# Side-chain changes in a nanobody designed against a polar-amino-acid transporter

Target, from an ABC-type polar-amino-acid transporter: MADNTQSQAAQVTDDNEVVVSIRDLHKTYDGETVILKGIDLDVHRGEVVVVLGPSGSGKSTMLRCVNLLETPTSGQIVFEGQDITAKGVDINAVRQKLGMVFQQFNLFPHLSVKKNVMIAQEKVLKRSPEEAERIAVEELTKVGLAERIDFMPSQLSGGQQQRVAIARALAMNPHVMLFDEATSALDPELVRDVLGVMRDLAREGMTMIVVTHEMGFARDVADRVVFMDGGVIVEQGTPEEVFDHPKSERTKEFLGNIKDV

Starting nanobody: QVQLVETGGGLVQPGGSLKLSCAASGSVINRYTMGWYRQAPGKQRELVATMFVGGGTLSEDSVKGRFTISRDNAKNTVYLQMNSLKPEDTAVYYCNANLLYRPYLNYWGQGTQVTVSS

Predicted starting complex, target first:
């Protein structure tokens, strides 16, 4: 996109806009299994927030509540000034602005790489095939898959399939990207390229909430690290504050139990 | 803050070649999506080629196969190799650096004139 330098001065400073606001968020399954016990969290435009914690801490459940794949038991989520937990919200319109990448790739196996990135553009955004294709090529180029656009998912490594899933999400022009353990199912040799794409998004100003165990990624790009355990946020801060100077015994125990990256 | 300076423009005959340079100071260019744009008299500025942070490149259809964007991180410089030049390529060429997902944070050079005529 060509930029108009005359308008830059009015938009140069990054505002401190809260893009995602979570207040007193609770989640209980089947009235019995309590997963989230009151989460408060703000995410600002352009901020990269990495969420850490042991299995069962609630970090993926929190992320899925933000995307409305899980319905909170109580509490409030405000996205770009709109309370998305209120009655009558157009959930599909909200989800169009929230790009989500899961541990599972969820590609359509009968569609080429290019078609996987095009289909929601055509069906949901009503883009012409020509526009959807142009955008798909652009997004696949960003993730390093320009030469594989005509491949089928079965011809790709898991790392390549995950990069297609990222491109698919980006093609919808999301305002926030949510990553839910995007590298956890990948063989270690395939993780680097996926993390590289995620680093590129972070460095180019994408607002991101990332649930991951990749400490090196958090150190490299996170503005803030949030440690969750037992359904609550235990502590948060910069990567240096949380990793090198943890305050809570729960955080120290968690960091001592995992490999340093 | 990034400062961008384009050089390498000039007069060339149809079918000729030029290589434009965009030297950056104040920040490293591999943090930005880099672009070359052009503006012919009486026309809108248009994108010509893009280099993404990760190294992927795109060229617009009107110049595909003829123009190639590249970068040299050691020199903090982006290039546009222009081959098989045509009179319709005549324009002022501008270098741009931006953060792709915060596009209001971007920077332009002053431009360099390319004229293709016999």
């Amino acid at each position: 996109m060509a930029d108009n330098t005359q308008s830059q001065a009015a938009q140069v400073t990054d505002d401190n806009e809260v893009v995602v606001s979570i207040r007193d968020l609770h989640k209980t399954y089947d009235g019995e299994t309590v997963i989230l016990k009151g989460i408060d969290l703000d995410v600002h435009r352009g901020e990269v927030v990495v969420v850490l914690g042991p299995s069962g801490s609630g970090k993926s459940t929190m992320l899925r509540c933000v995307n409305l794949l899980e319905t909170p038991t109580s509490g409030q989520i405000v996205f770009e000034g709109q309370d998305i937990t209120a009655k009558g919200v157009d959930i599909n319109a909200v989800r169009q602005k929230l790009g989500m990448v899961f541990q599972q790739f969820n590609l359509f196996p009968h569609l080429s790489v290019k078609k996987n990135v095009m289909i929601a553009q055509e069906k949901v955004l009503k883009r012409s095939p020509e526009e959807a294709e142009r955008i798909a090529v652009e997004e696949l180029t960003k993730v390093g898959l320009a030469e594989r656009i005509d491949f089928m998912p079965s011809q790709l490594s898991g790392g390549q399939q995950q990069r297609v899933a990222i491109a698919r999400a980006l093609a919808m022009n999301p305002h926030v990207m949510l990553f839910d353990e995007a590298t956890s199912a990948l063989d270690p040799e395939l993780v680097r390229d996926v993390l590289g794409v995620m680093r590129d998004l972070a460095r180019e100003g994408m607002t991101m909430i990332v649930v991951t165990h990749e400490m090196g990624f958090a150190r490299d790009v996170a503005d803030r690290v949030v440690f969750m355990d037992g359904g609550v946020i235990v502590e948060q801060g910069t990567p240096e504050e949380v990793f090198d100077h943890p305050k809570s015994e729960r955080t120290k125990e968690f960091l001592g139990n995992i490999k340093d990256v | 803050q990034v400062q961008l300076v384009e050089t390498g423009g000039g007069l060339v005959q149809p079918g000729g070649s030029l290589k434009l340079s965009c030297a950056a100071s104040g920040s490293v260019i591999n943090r930005y999506t880099m672009g070359w744009y052009r503006q012919a008299p009486g026309k809108q500025r248009e994108l010509v080629a893009t280099m993404f942070v990760g190294g992927g490149t795109l060229s617009e259809d009107s110049v595909k196969g003829r123009f190639t964007i590249s970068r040299d991180n050691a020199k903090n410089t982006v290039y546009l190799q222009m081959n098989s030049l045509k009179p319709e390529d005549t324009a002022v060429y501008y270098c741009n650096a931006n953060l792709l997902y915060r596009p209001y944070l971007n920077y332009w050079g002053q431009g360099t004139q390319v004229t293709v005529s016999s």

The site comprised two helical stretches of the target, V137–K142 and D200–E204, with nearby residues including D15, R45, G46, L170, G205 and M206. Numbering is sequential along each chain and follows no antibody scheme. All structures and effects were computed by comparing predicted interfaces, and none was measured. Each round mutated the best nanobody so far, called the template, and was judged against it.

## The three binding loops

Round 1 combined T33→I, G56→A, N98→D and N106→E. T33, in CDR1, had hydrogen-bonded to target E204. G56 and N98 had only grazed target T141 and E204, respectively, and N106 had no regular partner. The variant was predicted to bind much more weakly and could not be placed reliably. Losing the threonine hydroxyl or bringing an acid near E204 might have been responsible.

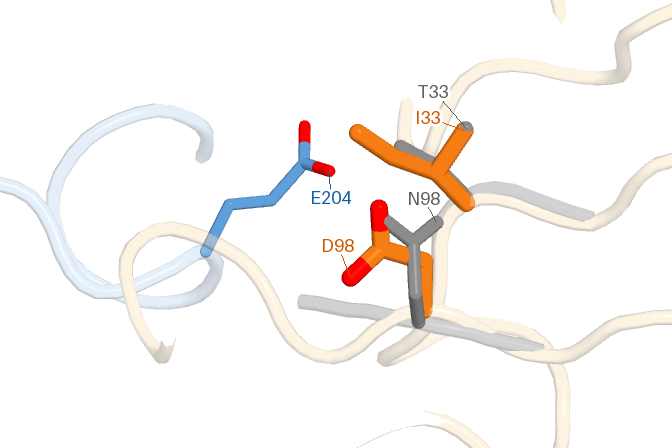
T33→I and N98→D near target E204, overlaid on the template's pose, with old side chains gray, new ones orange and target residues blue. Here and below, any dashes link polar atoms that lie close in one sampled model; a bond that most other predictions lack is treated as absent in the text.

Round 2 introduced F52→L, L100→F, Y101→W and N106→Y. F52, in CDR2, had rested against target T141 and K142. In CDR3, L100 had touched target K142 and E204, and Y101 had lain against L201 and E204–M206; both had hydrogen-bonded to E204 through their backbones. N106 was free. The modelled interaction became far weaker, with no dependable pose. Reshaping several central side chains at once may have spoiled the fit.

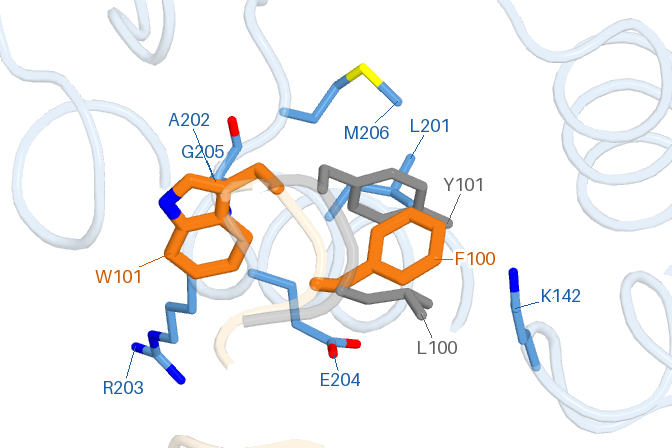
Y101→W and L100→F overlaid on the template's pose, beside target K142 and L201–M206.

In round 3, Y104→E alone replaced a CDR3 ring that had leaned on target V12. It was expected to hurt badly, and the binding geometry became uncertain. The lost contact hardly explained so large an effect, though an acid may have been poorly accommodated near target D14 in this template.

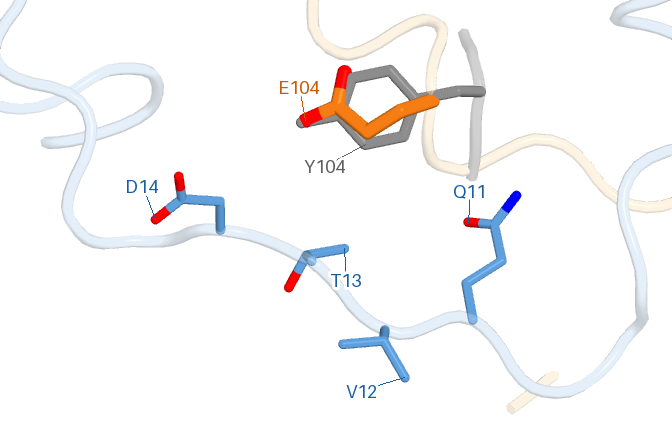
Y104→E beside target Q11, V12, T13 and D14.

Round 4 tested L99→K, at a leucine that had lain against target E204. Predicted binding became much tighter, and the variant became the template. K99 kept that contact and hydrogen-bonded to the backbone of target R203. Elsewhere, nanobody F52 reached target E138, the V53 backbone bonded to E204, and Y101 bonded to K142. Lysine probably suited this helix end because its long stem could cover E204 while its amine reached a backbone carbonyl.

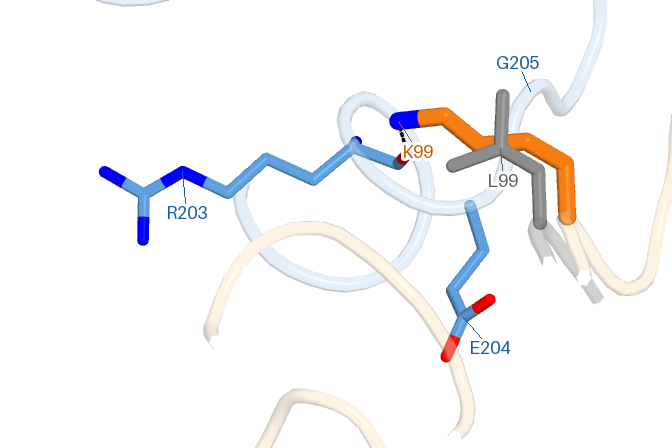
L99→K beside target R203, E204 and G205.

## CDR3 and the neighbors of target E204

Round 5 made N106→D, where the asparagine now touched target Q6. The mutation was predicted to be harmless but no help, and was not kept. D106 had no lasting partner, suggesting that the Q6 contact mattered little.

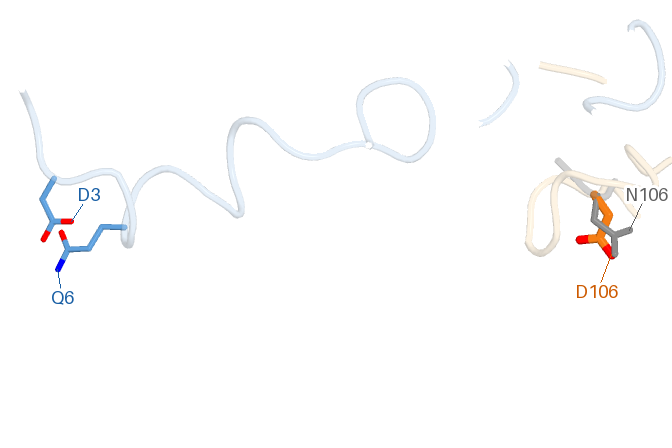
N106→D near target D3 and Q6.

T33→R, G54→T and Y101→L made up round 6. T33 had bonded to target E204, G54 had brushed D200, and Y101 had bonded to K142 while covering L201 and E204–M206. Together they were expected to hurt greatly, and no trustworthy complex emerged. Leucine lacked the tyrosine's reach and hydroxyl, while the other mutations added bulk beside the helix; any of these could have contributed.

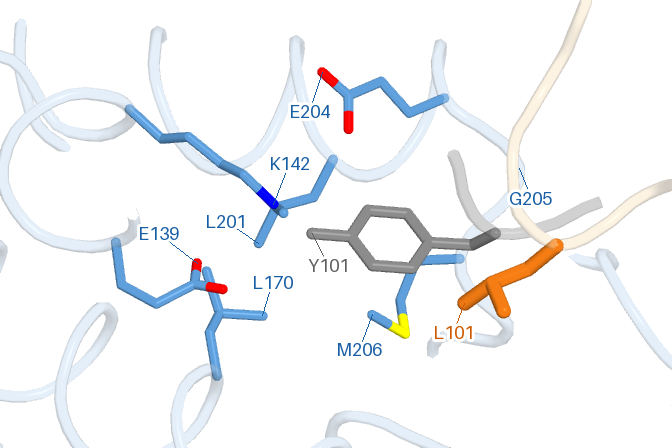
Y101→L among target K142, L170, L201 and E204–M206.

Round 7 examined K99→Y, replacing the lysine that lay along target E204 and bonded to the R203 backbone. The modelled interaction weakened sharply, leaving the pose unresolved. A rigid, neutral ring presumably could not reproduce the placement of the flexible, charged amine.

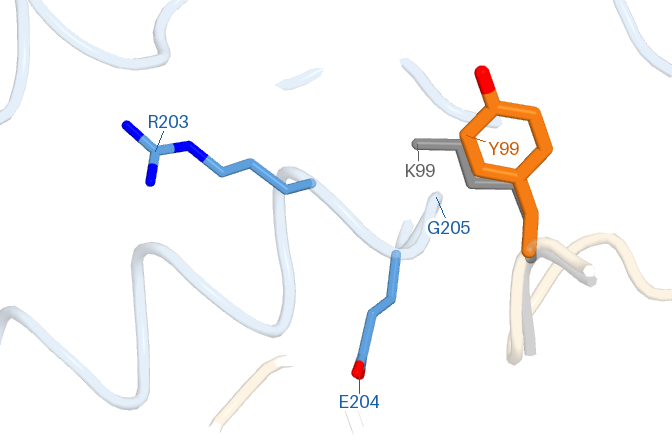
K99→Y beside target R203, E204 and G205.

Round 8 brought together T33→L, G56→S, Y101→Q and N106→V. T33 and Y101 had hydrogen-bonded to target E204, with Y101 also engaging K142, L201, G205 and M206. G56 had skimmed target T141, and N106 had met Q6. The set was predicted to be very harmful and gave no convincing placement. Removing both the threonine hydroxyl and the tyrosine ring was a plausible cause.

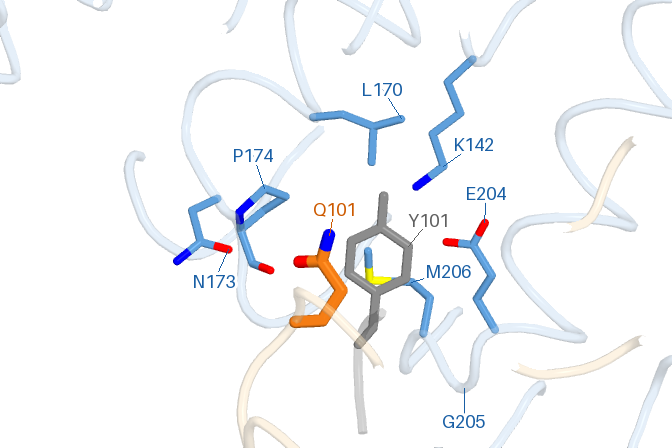
Y101→Q near target K142, L170 and E204–M206.

Round 9 isolated T33→I, at the threonine that bonded to target E204. Much weaker binding was predicted, without a reliable pose. Isoleucine is branched like threonine but larger and without a hydroxyl, so the position appeared to need a small hydrogen-bond donor. This mutation could by itself have accounted for round 1.

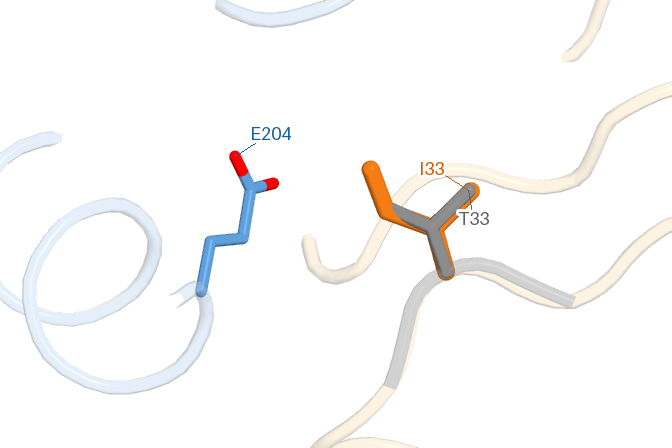
T33→I beside target E204.

## CDR2 and the outer contacts of CDR3

Round 10 comprised V53→R, R102→N and N106→Q. V53 had sat against target D200 and E204, bonding to the latter through its backbone. R102 had formed a salt bridge with target D15 and touched G46 and G205, while N106 had touched Q6. The modelled interaction was far weaker and its geometry undetermined. Crowding at position 53 or loss of the salt bridge may have been the reason.

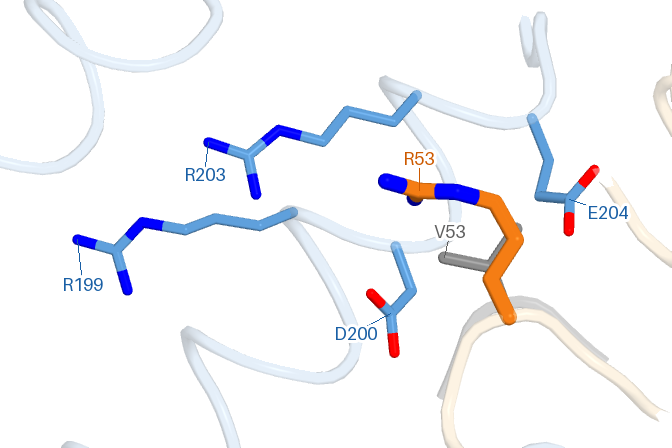
V53→R beside target R199, D200, R203 and E204.

In round 11, the mutations were Y32→N, L100→N, R102→I and Y104→G. Y32 had scarcely reached target E204, whereas L100 had contacted both K142 and E204. R102 had paired with target D15, and Y104 had bonded to D15 while touching Q11, V12 and D14. This combination was expected to hurt severely, and the nanobody could not be positioned with confidence. Smaller side chains throughout probably gave up too much contact surface and polar bonding.

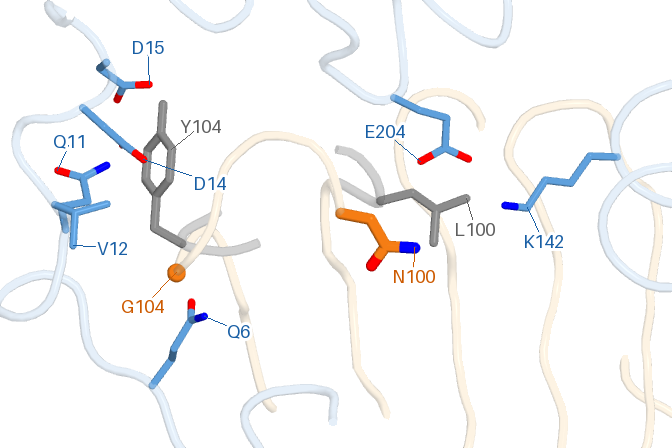
L100→N and Y104→G overlaid on the template's pose, with target Q11, V12, D14, D15, K142 and E204.

Round 12 joined F52→K, K99→N and Y101→Q. F52 had covered target E138, T141 and K142; K99 had bonded to the R203 backbone; and Y101 had spanned K142, L201 and E204–M206. Binding was predicted to weaken greatly, and no settled arrangement was found. Loss of the rings, a shorter reach at position 99 and a new positive charge near target K142 were all possible causes.

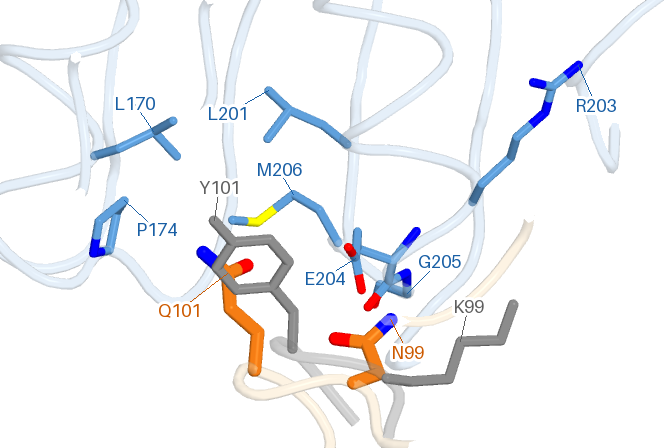
Y101→Q and K99→N overlaid on the template's pose, near target L170, L201 and R203–M206.

Round 13 applied F52→Y, V53→G and N98→R. F52 had lain across target E138, T141 and K142, V53 had contacted D200 and E204, and N98 had just reached E204. The modelled interaction grew stronger, and all three mutations entered the template. Y52 touched target T141 and K142 but no longer E138. G53 kept only the backbone hydrogen bond to E204, R98 remained marginal, and nanobody Y101 lost its bond to target K142. These contacts did not explain the gain, although relief of crowding or a positive charge near E204 might have helped.

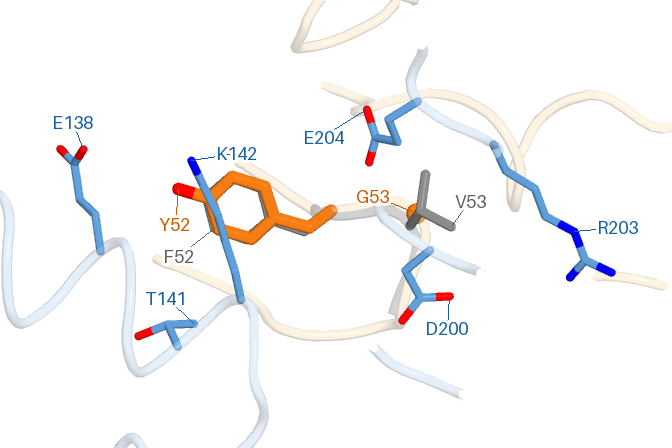
F52→Y and V53→G with target E138, T141, K142, D200, R203 and E204.

## The rim of the site and its helical core

Round 14 combined I29→V, N30→D, L100→Y and Y104→E. Neither I29 nor N30 had a consistent partner. L100 had touched target K142 and E204, and Y104 had touched D14 and bonded to D15. The variant was predicted to bind more tightly and became the template.

Y100 retained the leucine's contacts, including its backbone bonds to target E204, and added a hydrogen bond to E138. Nanobody Y52 also bonded to E138, and Y101 regained its bond to target K142. E104 formed a salt bridge with target R45, despite lying near the like-charged D15. V29 stayed free, while D30 grazed target R203. The new polar bonds probably helped, but no mutation could be credited individually. Y104→E had been predicted to be very harmful in round 3, so its effect apparently depended on the surrounding sequence.

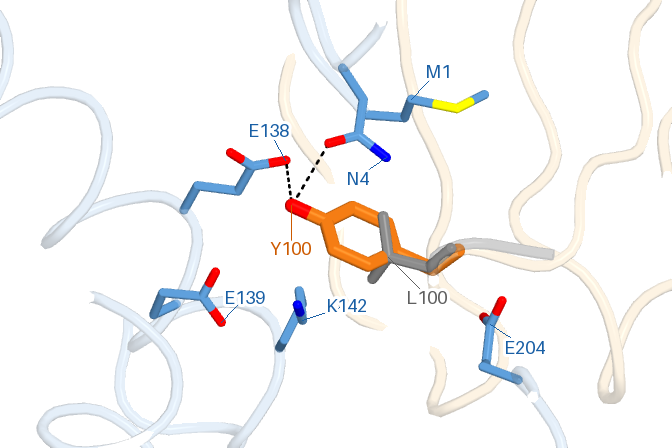
L100→Y near target E138, E139, K142 and E204.

Round 15 made D30→T, Y52→V and G54→V. D30 and G54 had lightly touched target R203 and D200, respectively, while Y52 had bonded to E138 and covered T141 and K142. The modelled interaction became much weaker, and the pose shifted. T30 still grazed target R203, V52 lost regular contact, and V54 met G196 and made a backbone bond to D200. Nanobody R31 left target R203, and T33 lost its backbone bond to E204. New contacts from K99 to target G205 and from R102 to the R45 backbone did not compensate. Removing the ring or filling the glycine's space may have displaced the nanobody.

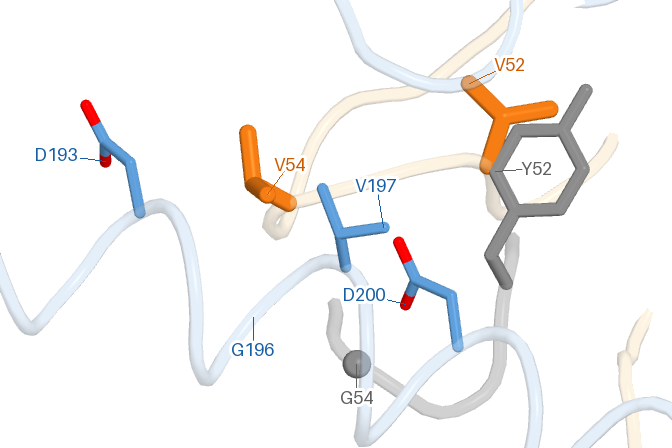
Y52→V and G54→V, with the template overlaid on the new pose, near target D193, G196, V197 and D200.

Round 16 tested T33→F, at a residue now bonding to target E204 through both side chain and backbone. It was predicted to be strongly harmful, and no credible pose resulted. As with isoleucine, a larger side chain lacking the hydroxyl seemed unsuited to this carboxylate.

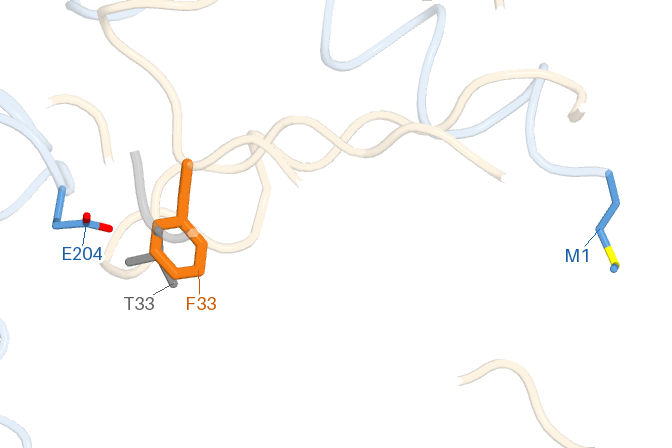
T33→F with target E204 and M1.

Round 17 introduced R31→V, L58→F and R102→S. R31 had lain against target R203 despite their like charges, and L58 had touched E138 and T141. R102 had paired with target D15 while contacting R45 and G205. The mutations were expected to hurt substantially and left the placement in doubt. Any relief of repulsion between arginines was perhaps outweighed by the lost salt bridge or the added bulk at position 58.

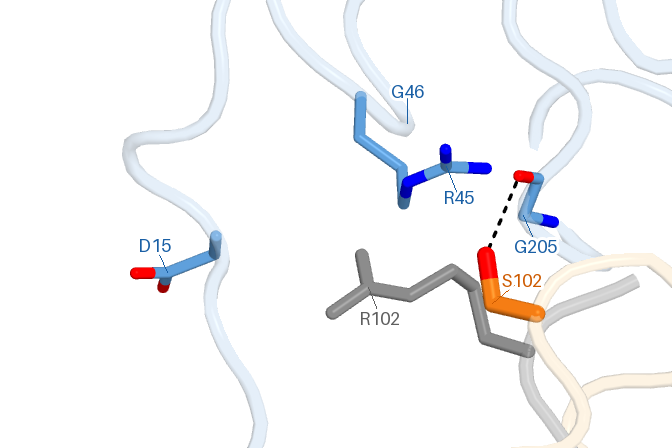
R102→S near target D15, R45, G46 and G205.

## The complete interface

The best design was that of round 14, which carried I29→V, N30→D, F52→Y, V53→G, N98→R, L99→K, L100→Y and Y104→E. Its interface was modelled with confidence, and it was predicted to bind far more tightly than the starting nanobody.

Final nanobody: QVQLVETGGGLVQPGGSLKLSCAASGSVVDRYTMGWYRQAPGKQRELVATMYGGGGTLSEDSVKGRFTISRDNAKNTVYLQMNSLKPEDTAVYYCNARKYYRPELNYWGQGTQVTVSS

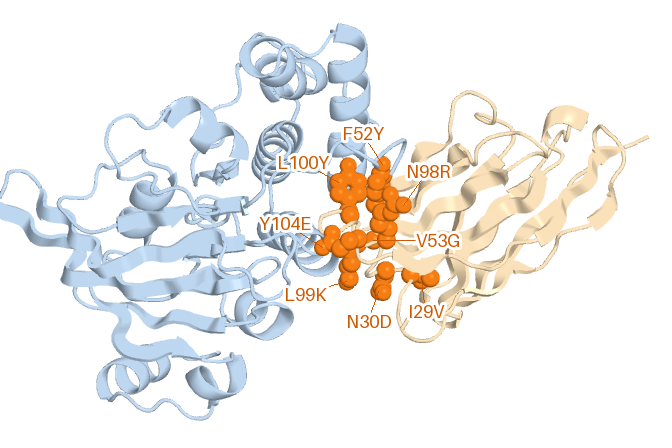
The final complex, with the target pale blue, the nanobody pale orange and side chains differing from the start as orange spheres.

The predictions favored a binder that surrounded target E204 with hydrogen bonds, from the T33 hydroxyl and the backbones of residues 33, 53, 100 and 101. Single mutations gave the clearest preferences: small, polar threonine at position 33, and lysine at 99 to reach the target's R203 backbone.

Evidence from combined mutations favored tyrosines at 52 and 100, bonding to target E138, and at 101, bonding to K142 while covering L170, L201 and M206. Nearby, the best design had glycines at 53 and 54 and leucine at 58. At the rim, nanobody R102 paired with target D15 and nanobody E104 with target R45, although that glutamate was tolerated only alongside other changes.

The predictions argued most directly against larger hydrophobic residues at 33 and a ring at 99. Less certainly, they disfavored removing the rings at 52 and 101, adding bulk at 53 or 54, and giving up the arginine at 102.